Nanobody design review: a putative restriction endonuclease domain-containing protein from Bacteroidota

Target sequence: MTLSLENLPQEQLEGMNVKFGLDQMDDDAFYDFCRLNEELKLEQNPDGTIVVMPNTGGKTGNRNLKIASRLDLWTETYGGIGFDSSTAFKLPNGATRSPDAAWISDERWAALTEKQREKFPPLAPDFVVELMSASDQLPRAKEKMLEYINNGVQLGWLIDPVRQEVFIYRADGTISKHTDFEQPLTGEIVLPSFTFDLRLLLR

Starting nanobody: QVQLQESGGGLVEAGGSLRLSCLGSGLLSNFRTVGWFRQAPGKEREFVASIVIKKGITNYADSVKGRFTISRDNAKNTVYLQMSSLKPEDTAVYYCAGEGRLRGAVWGQGTQVTVSS

The two are predicted to dock like this:
Amino acid sequence: MTLSLENLPQEQLEGMNVKFGLDQMDDDAFYDFCRLNEELKLEQNPDGTIVVMPNTGGKTGNRNLKIASRLDLWTETYGGIGFDSSTAFKLPNGATRSPDAAWISDERWAALTEKQREKFPPLAPDFVVELMSASDQLPRAKEKMLEYINNGVQLGWLIDPVRQEVFIYRADGTISKHTDFEQPLTGEIVLPSFTFDLRLLLR
Amino acid sequence: QVQLQESGGGLVEAGGSLRLSCLGSGLLSNFRTVGWFRQAPGKEREFVASIVIKKGITNYADSVKGRFTISRDNAKNTVYLQMSSLKPEDTAVYYCAGEGRLRGAVWGQGTQVTVSS
Repeated sequence: MTLSLENLPQEQLEGMNVKFGLDQMDDDAFYDFCRLNEELKLEQNPDGTIVVMPNTGGKTGNRNLKIASRLDLWTETYGGIGFDSSTAFKLPNGATRSPDAAWISDERWAALTEKQREKFPPLAPDFVVELMSASDQLPRAKEKMLEYINNGVQLGWLIDPVRQEVFIYRADGTISKHTDFEQPLTGEIVLPSFTFDLRLLLR
Repeated sequence: QVQLQESGGGLVEAGGSLRLSCLGSGLLSNFRTVGWFRQAPGKEREFVASIVIKKGITNYADSVKGRFTISRDNAKNTVYLQMSSLKPEDTAVYYCAGEGRLRGAVWGQGTQVTVSS
């Protein structure tokens, strides 16, 4: 059976799970598949299921920019490599995930081969951000954050600007809820002195 | 098990000085970054200062810049926080934390600093 995606409305494609044949697509094949389908934002579950992720609306795109730009500016002083939502990472559990922002220490980035840097880096970032849109479901977003932590992420932010809630996930298993958007988020010891003014996401 | 232990807290008058120590039980070399955080009663824990162990890069919260200095002594496996010009608002439990090659942050037990007027 062949599934054609070209004639489906974009809103019907979001959240669609697509399974291929008998075997998982290898990393190179999945990378090439994503390049052939650049109009779609794709992730892959550990079992090989391909998930079509939501397109970015104008507010979400602006909020992503505000987060990624502050992270990038911080790296000019403290090092490491920041990423926006256009980069996917191959996690140890076999999933490929595209966080809305991410950061990797210089040491871990330098340990990759050039091919690994040019494709989906095969590691969990040290820091990730997931920014919720109106169409996102909180229980699924929380499952994704736990996946990140369980695969080696040290600090994760799940930000819901509509409900004005942030869930902060840490590698030691603790989770905090932050509801006062007058108080900035901090990078804690993972991103020392990094702060993010949550009020930027309300405008 | 890697452990961090703080010492040097106590009662001091405003304008005074204290030096906090964080002994890296287990191996300070296992951390990329070591830092100090503090928590006043009823408030959230906040960043104070950090040092990137290998590079020596330091950073400070705005509220302590010019008054506090973080440093390390690798031979003693110790990180210090030299606190000067102390104010009553510096009163808190001070925690040492380390992050790096170990999974998760490692926290000390905390040491009380009380600055009287």

All structures and outcomes here are computed predictions, without experimental confirmation. Residues are numbered sequentially along each chain, not by an antibody scheme.

The starting nanobody sits against the target loop E188 to S193, which it meets with R32 and T33 of CDR1, framework F37 and F47, S50 and N59 of CDR2, and E99 of CDR3. Binder I57 rests against target Y78, while binder K55 and R101 form salt bridges with target D106 and E107, respectively. Each round is compared with the parent sequence, the best design up to that point.

Round 1. The predicted effect of R32I in CDR1 is detrimental. The arginine lies against target W103 and hydrogen bonds to the V190 backbone; with isoleucine, the binder cannot be placed reliably. A shorter side chain with no hydrogen bond donor probably cannot serve both partners.

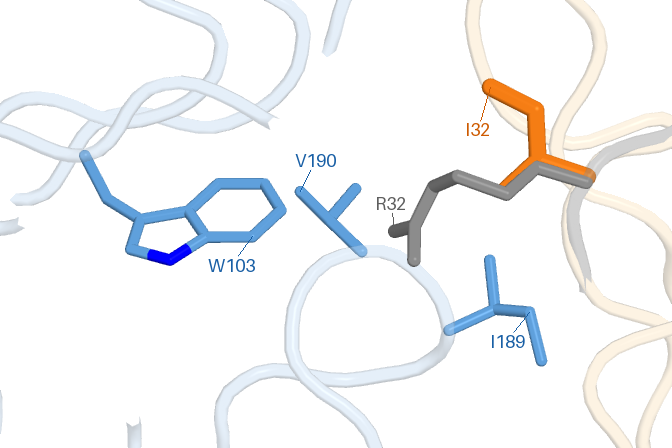
R32I laid onto the parent's pose near target W103, I189 and V190, with the old side chain gray, the new one orange and target residues blue. Here and below, any dashes link polar atoms that lie close in one sampled model; the discussion ignores those that don't recur across predictions.

Round 2. As long as T33M is included, the binder is expected to underperform the parent sequence. This CDR1 threonine nestles against target I189 and P192, and methionine leaves the pose uncertain. The longer side chain may not fit so close to the loop.

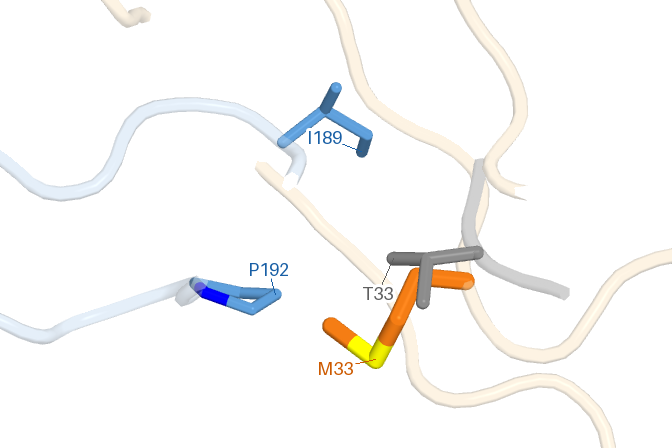
T33M beside target I189 and P192.

Round 3. For G104M in CDR3, predicted binding deteriorates. The glycine's backbone hydrogen bonds to target Q154, and the variant has no dependable placement. Adding a side chain could crowd this spot or disfavor the backbone shape that glycine allows.

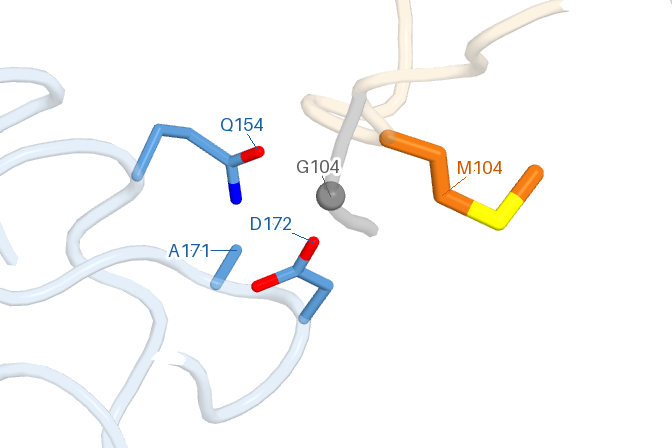
G104M with target Q154, A171 and D172.

Round 4. The modelled effect of R101K in CDR3 is unfavorable. The arginine forms a salt bridge with E107 on a target helix, and lysine yields no trustworthy pose despite keeping the charge. Arginine's reach and broad hydrogen bonding group seem to matter.

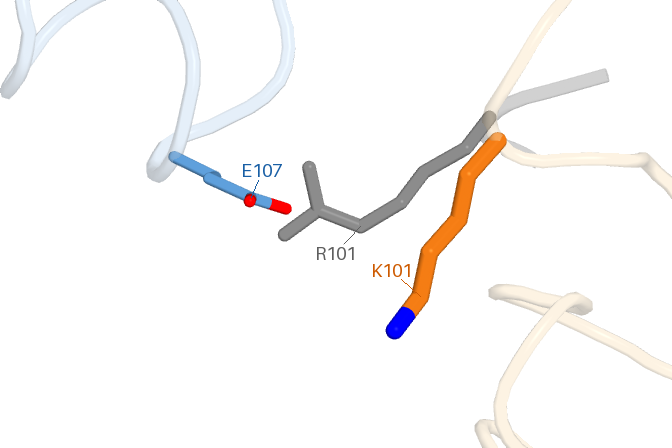
R101K laid onto the parent's pose near target E107.

Round 5. With R32K, the binder is predicted to fall behind the parent sequence. The pose becomes unclear, with the contacts to target W103 and V190 no longer assured. Like isoleucine, lysine lacks the flat guanidinium group that may suit the tryptophan ring.

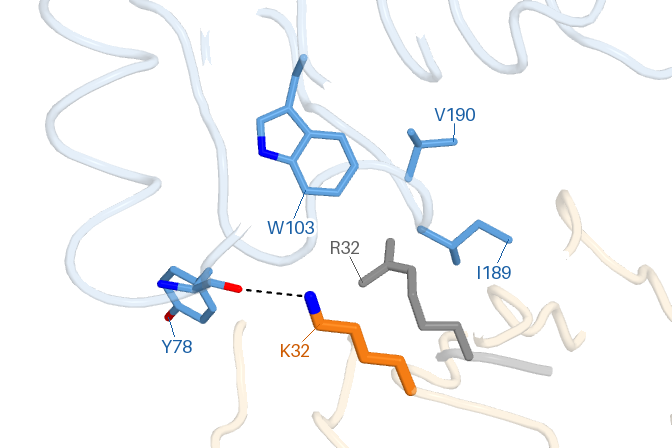
R32K among target Y78, W103, I189 and V190.

Round 6. The takeaway for T33S is that predicted binding improves greatly. Where threonine rested against target I189 and P192, serine keeps the I189 contact and hydrogen bonds to that residue's backbone. The pose shifts: framework E44 now meets target S176 and K177, bonding to the K177 backbone, while binder S50 leaves target P192 and binder N59 leaves target Y78. Taken with the methionine result, this suggests that a small side chain lets the binder settle against the loop. T33S is carried forward.

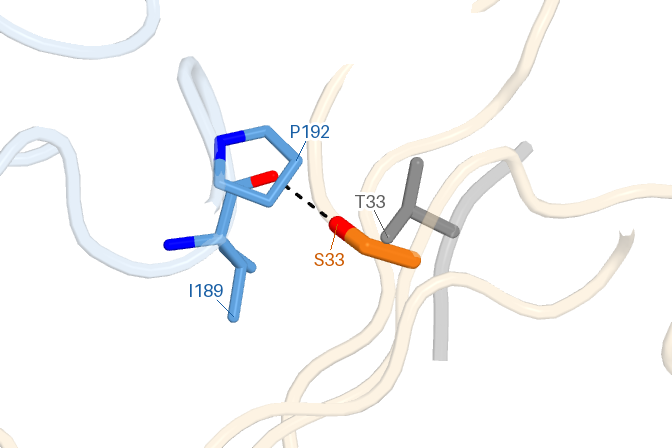
T33S beside target I189 and P192.

Round 7. The computed effect of G35L in CDR1 is strongly detrimental. Glycine only grazes target I189, and leucine leaves the complex poorly defined. The apparent gap probably has no room for a branched side chain.

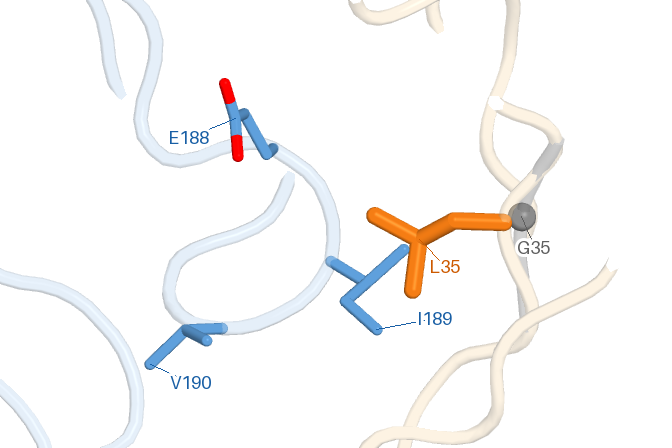
G35L laid onto the parent's pose near target E188, I189 and V190.

Round 8. As long as N59D is included, the binder is expected to trail the parent sequence by far. This CDR2 asparagine hydrogen bonds to both the side chain and backbone of target S193; aspartate gives no reliable pose. The shape is similar, so the lost amide donor or the added charge is the likely cause.

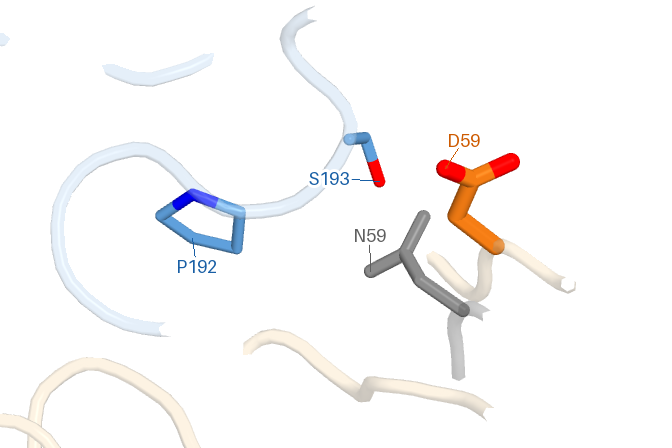
N59D beside target P192 and S193.

Round 9. For I57E in CDR2, predicted binding improves. Isoleucine simply leans on target Y78, whereas glutamate keeps that contact and hydrogen bonds to Y78 and S193. A carboxylate plausibly suits these hydroxyl-bearing residues. Binder S33 also comes against target P192, although binder N59 gives up its bond to the S193 backbone. I57E joins the parent sequence.

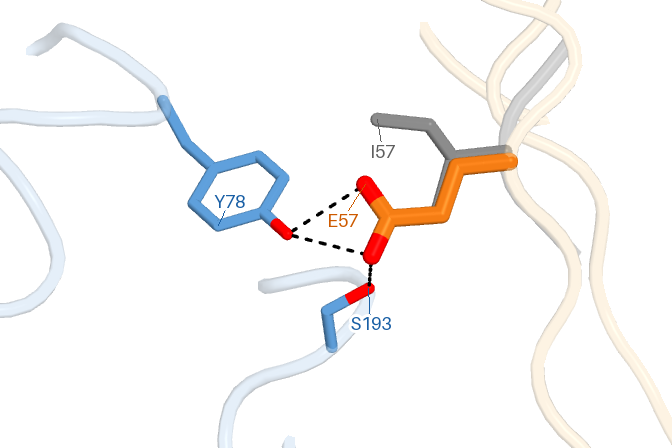
I57E with target Y78 and S193.

Round 10. The predicted effect of S50N in CDR2 is sharply negative. Serine makes only glancing contact with target E188 and I189, and with asparagine the binder's position is unresolved. Even modest extra bulk may obstruct the loop.

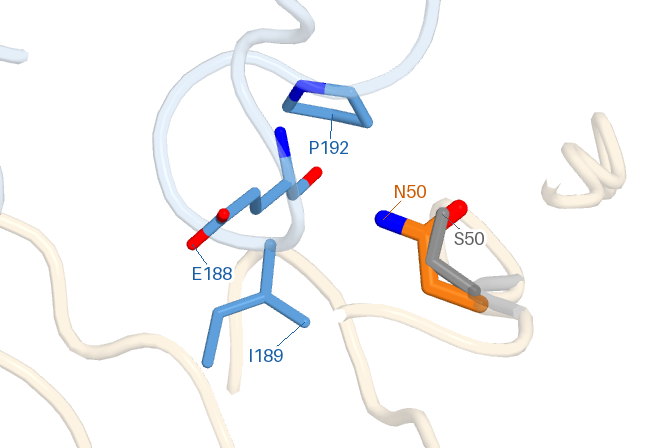
S50N laid onto the parent's pose near target E188, I189 and P192.

Round 11. With A97M at the base of CDR3, the binder is predicted to fall far short of the parent sequence. Alanine just brushes target I189, and methionine produces no credible placement. As at binder positions 33 and 35, a larger residue facing I189 appears to get in the way.

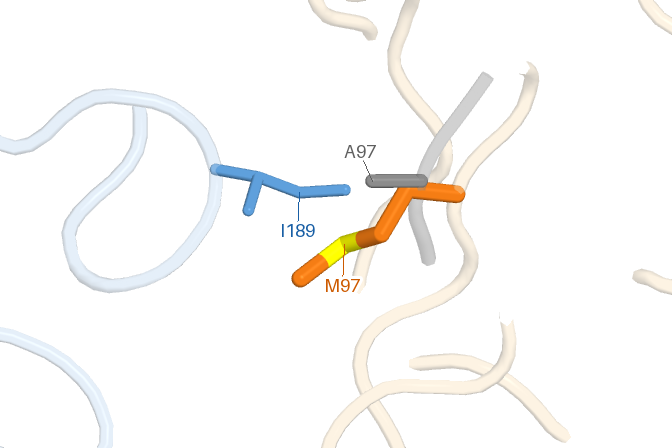
A97M beside target I189.

Round 12. For S50M and R101M together, modelled binding deteriorates severely. The parent has a small serine near target E188 and I189 and an arginine paired with target E107; the variant's pose is uncertain. Added bulk and lost charge could each contribute, and their shares cannot be separated.

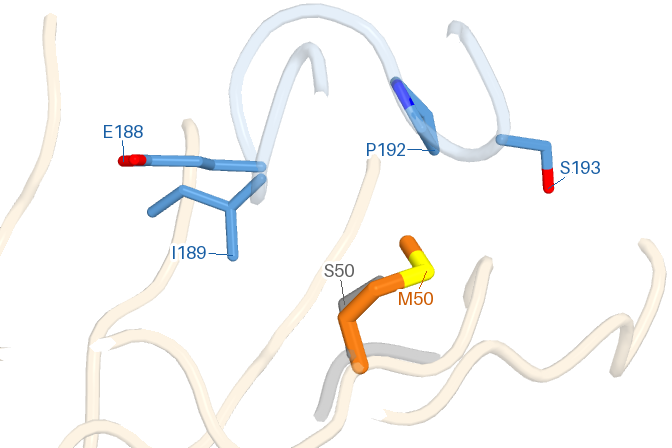
S50M with target E188, I189, P192 and S193.

Round 13. The predicted effect of R32K, now on the updated parent sequence, is strongly detrimental. Arginine lies against target W103, while lysine only skims W103 and S105. Binder R45 also loses contact with target T174, and binder L102 with target E107. Arginine's fit against the ring may therefore help seat the wider interface.

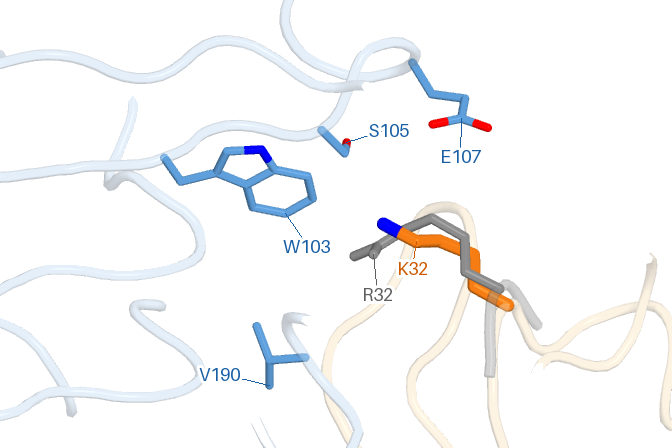
R32K among target W103, S105, E107 and V190.

Round 14. As long as N59P and R101Y are included, the binder is expected to do far worse than the parent sequence. Proline cannot reproduce the asparagine's hydrogen bond to target S193, tyrosine cannot form a salt bridge with target E107, and no firm pose emerges. Either replacement, or both, could be responsible.

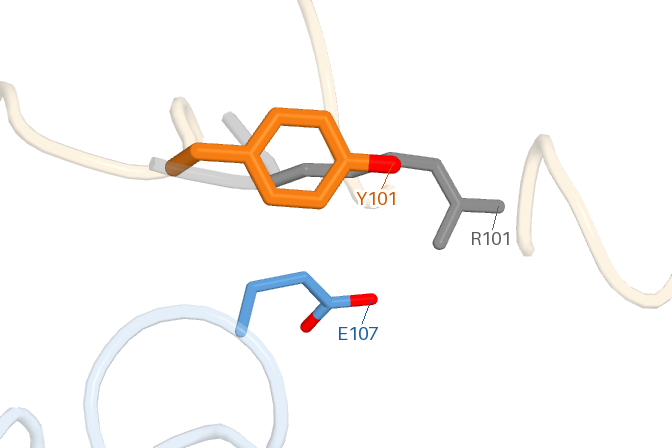
R101Y near target E107.

Round 15. The takeaway for K55T in CDR2 with A105S in CDR3 is that predicted binding improves. By now the lysine only brushes target T77, and threonine makes no lasting contact. At binder position 105, serine keeps alanine's backbone hydrogen bond to target Q154 and adds a bond through its hydroxyl. Framework F37 also gains contact with target R170. The new bond is a plausible explanation, but neither replacement is tested alone. Both are kept.

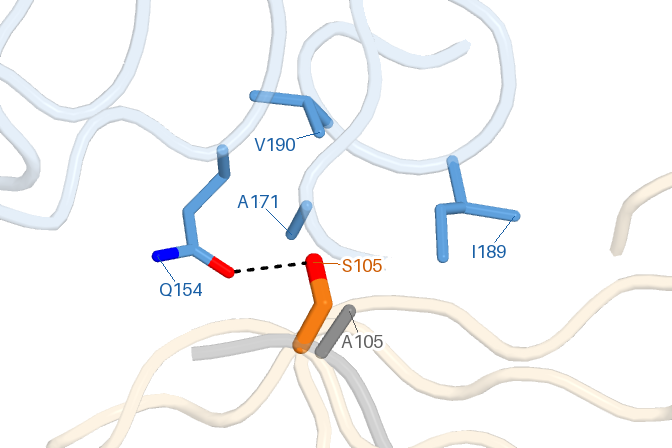
A105S with target Q154, A171, I189 and V190.

The best design overall carries T33S, K55T, I57E and A105S. It is predicted to bind far better than the starting nanobody, with a confidently modelled interface.

Final sequence: QVQLQESGGGLVEAGGSLRLSCLGSGLLSNFRSVGWFRQAPGKEREFVASIVIKTGETNYADSVKGRFTISRDNAKNTVYLQMSSLKPEDTAVYYCAGEGRLRGSVWGQGTQVTVSS

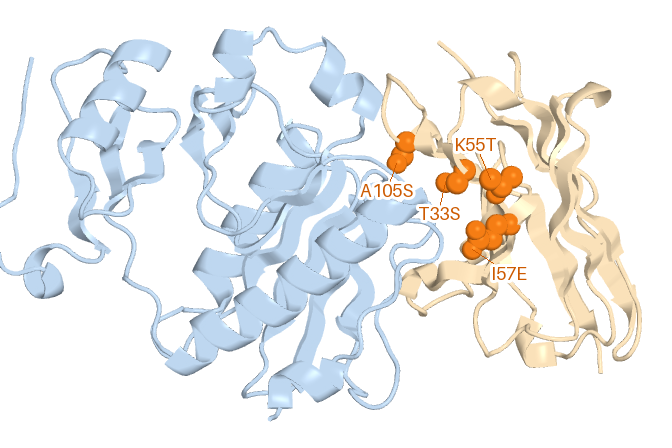
The final complex, with the target pale blue, the binder pale orange and side chains that differ from the start as orange spheres.

The predictions favor a binder that leaves room for the target loop around I189 and P192. That means serine at binder position 33, bonding to the loop backbone, and small residues at 35, 50 and 97. Around the loop, they favor arginine at 32 against target W103, arginine at 101 against target E107, glutamate at 57 for target Y78 and S193, and asparagine at 59 for S193. Near target Q154, glycine at 104 is preferred to methionine, and serine at 105 looks useful, though it is supported only alongside K55T. Framework F37, E44, R45, F47 and W107 extend the interface across target R170 to K177 and E188 to I189, but remain untested. The changes to avoid, by these predictions, are adding bulk against the loop, exchanging N59 for aspartate, and replacing R32 or R101, even with lysine.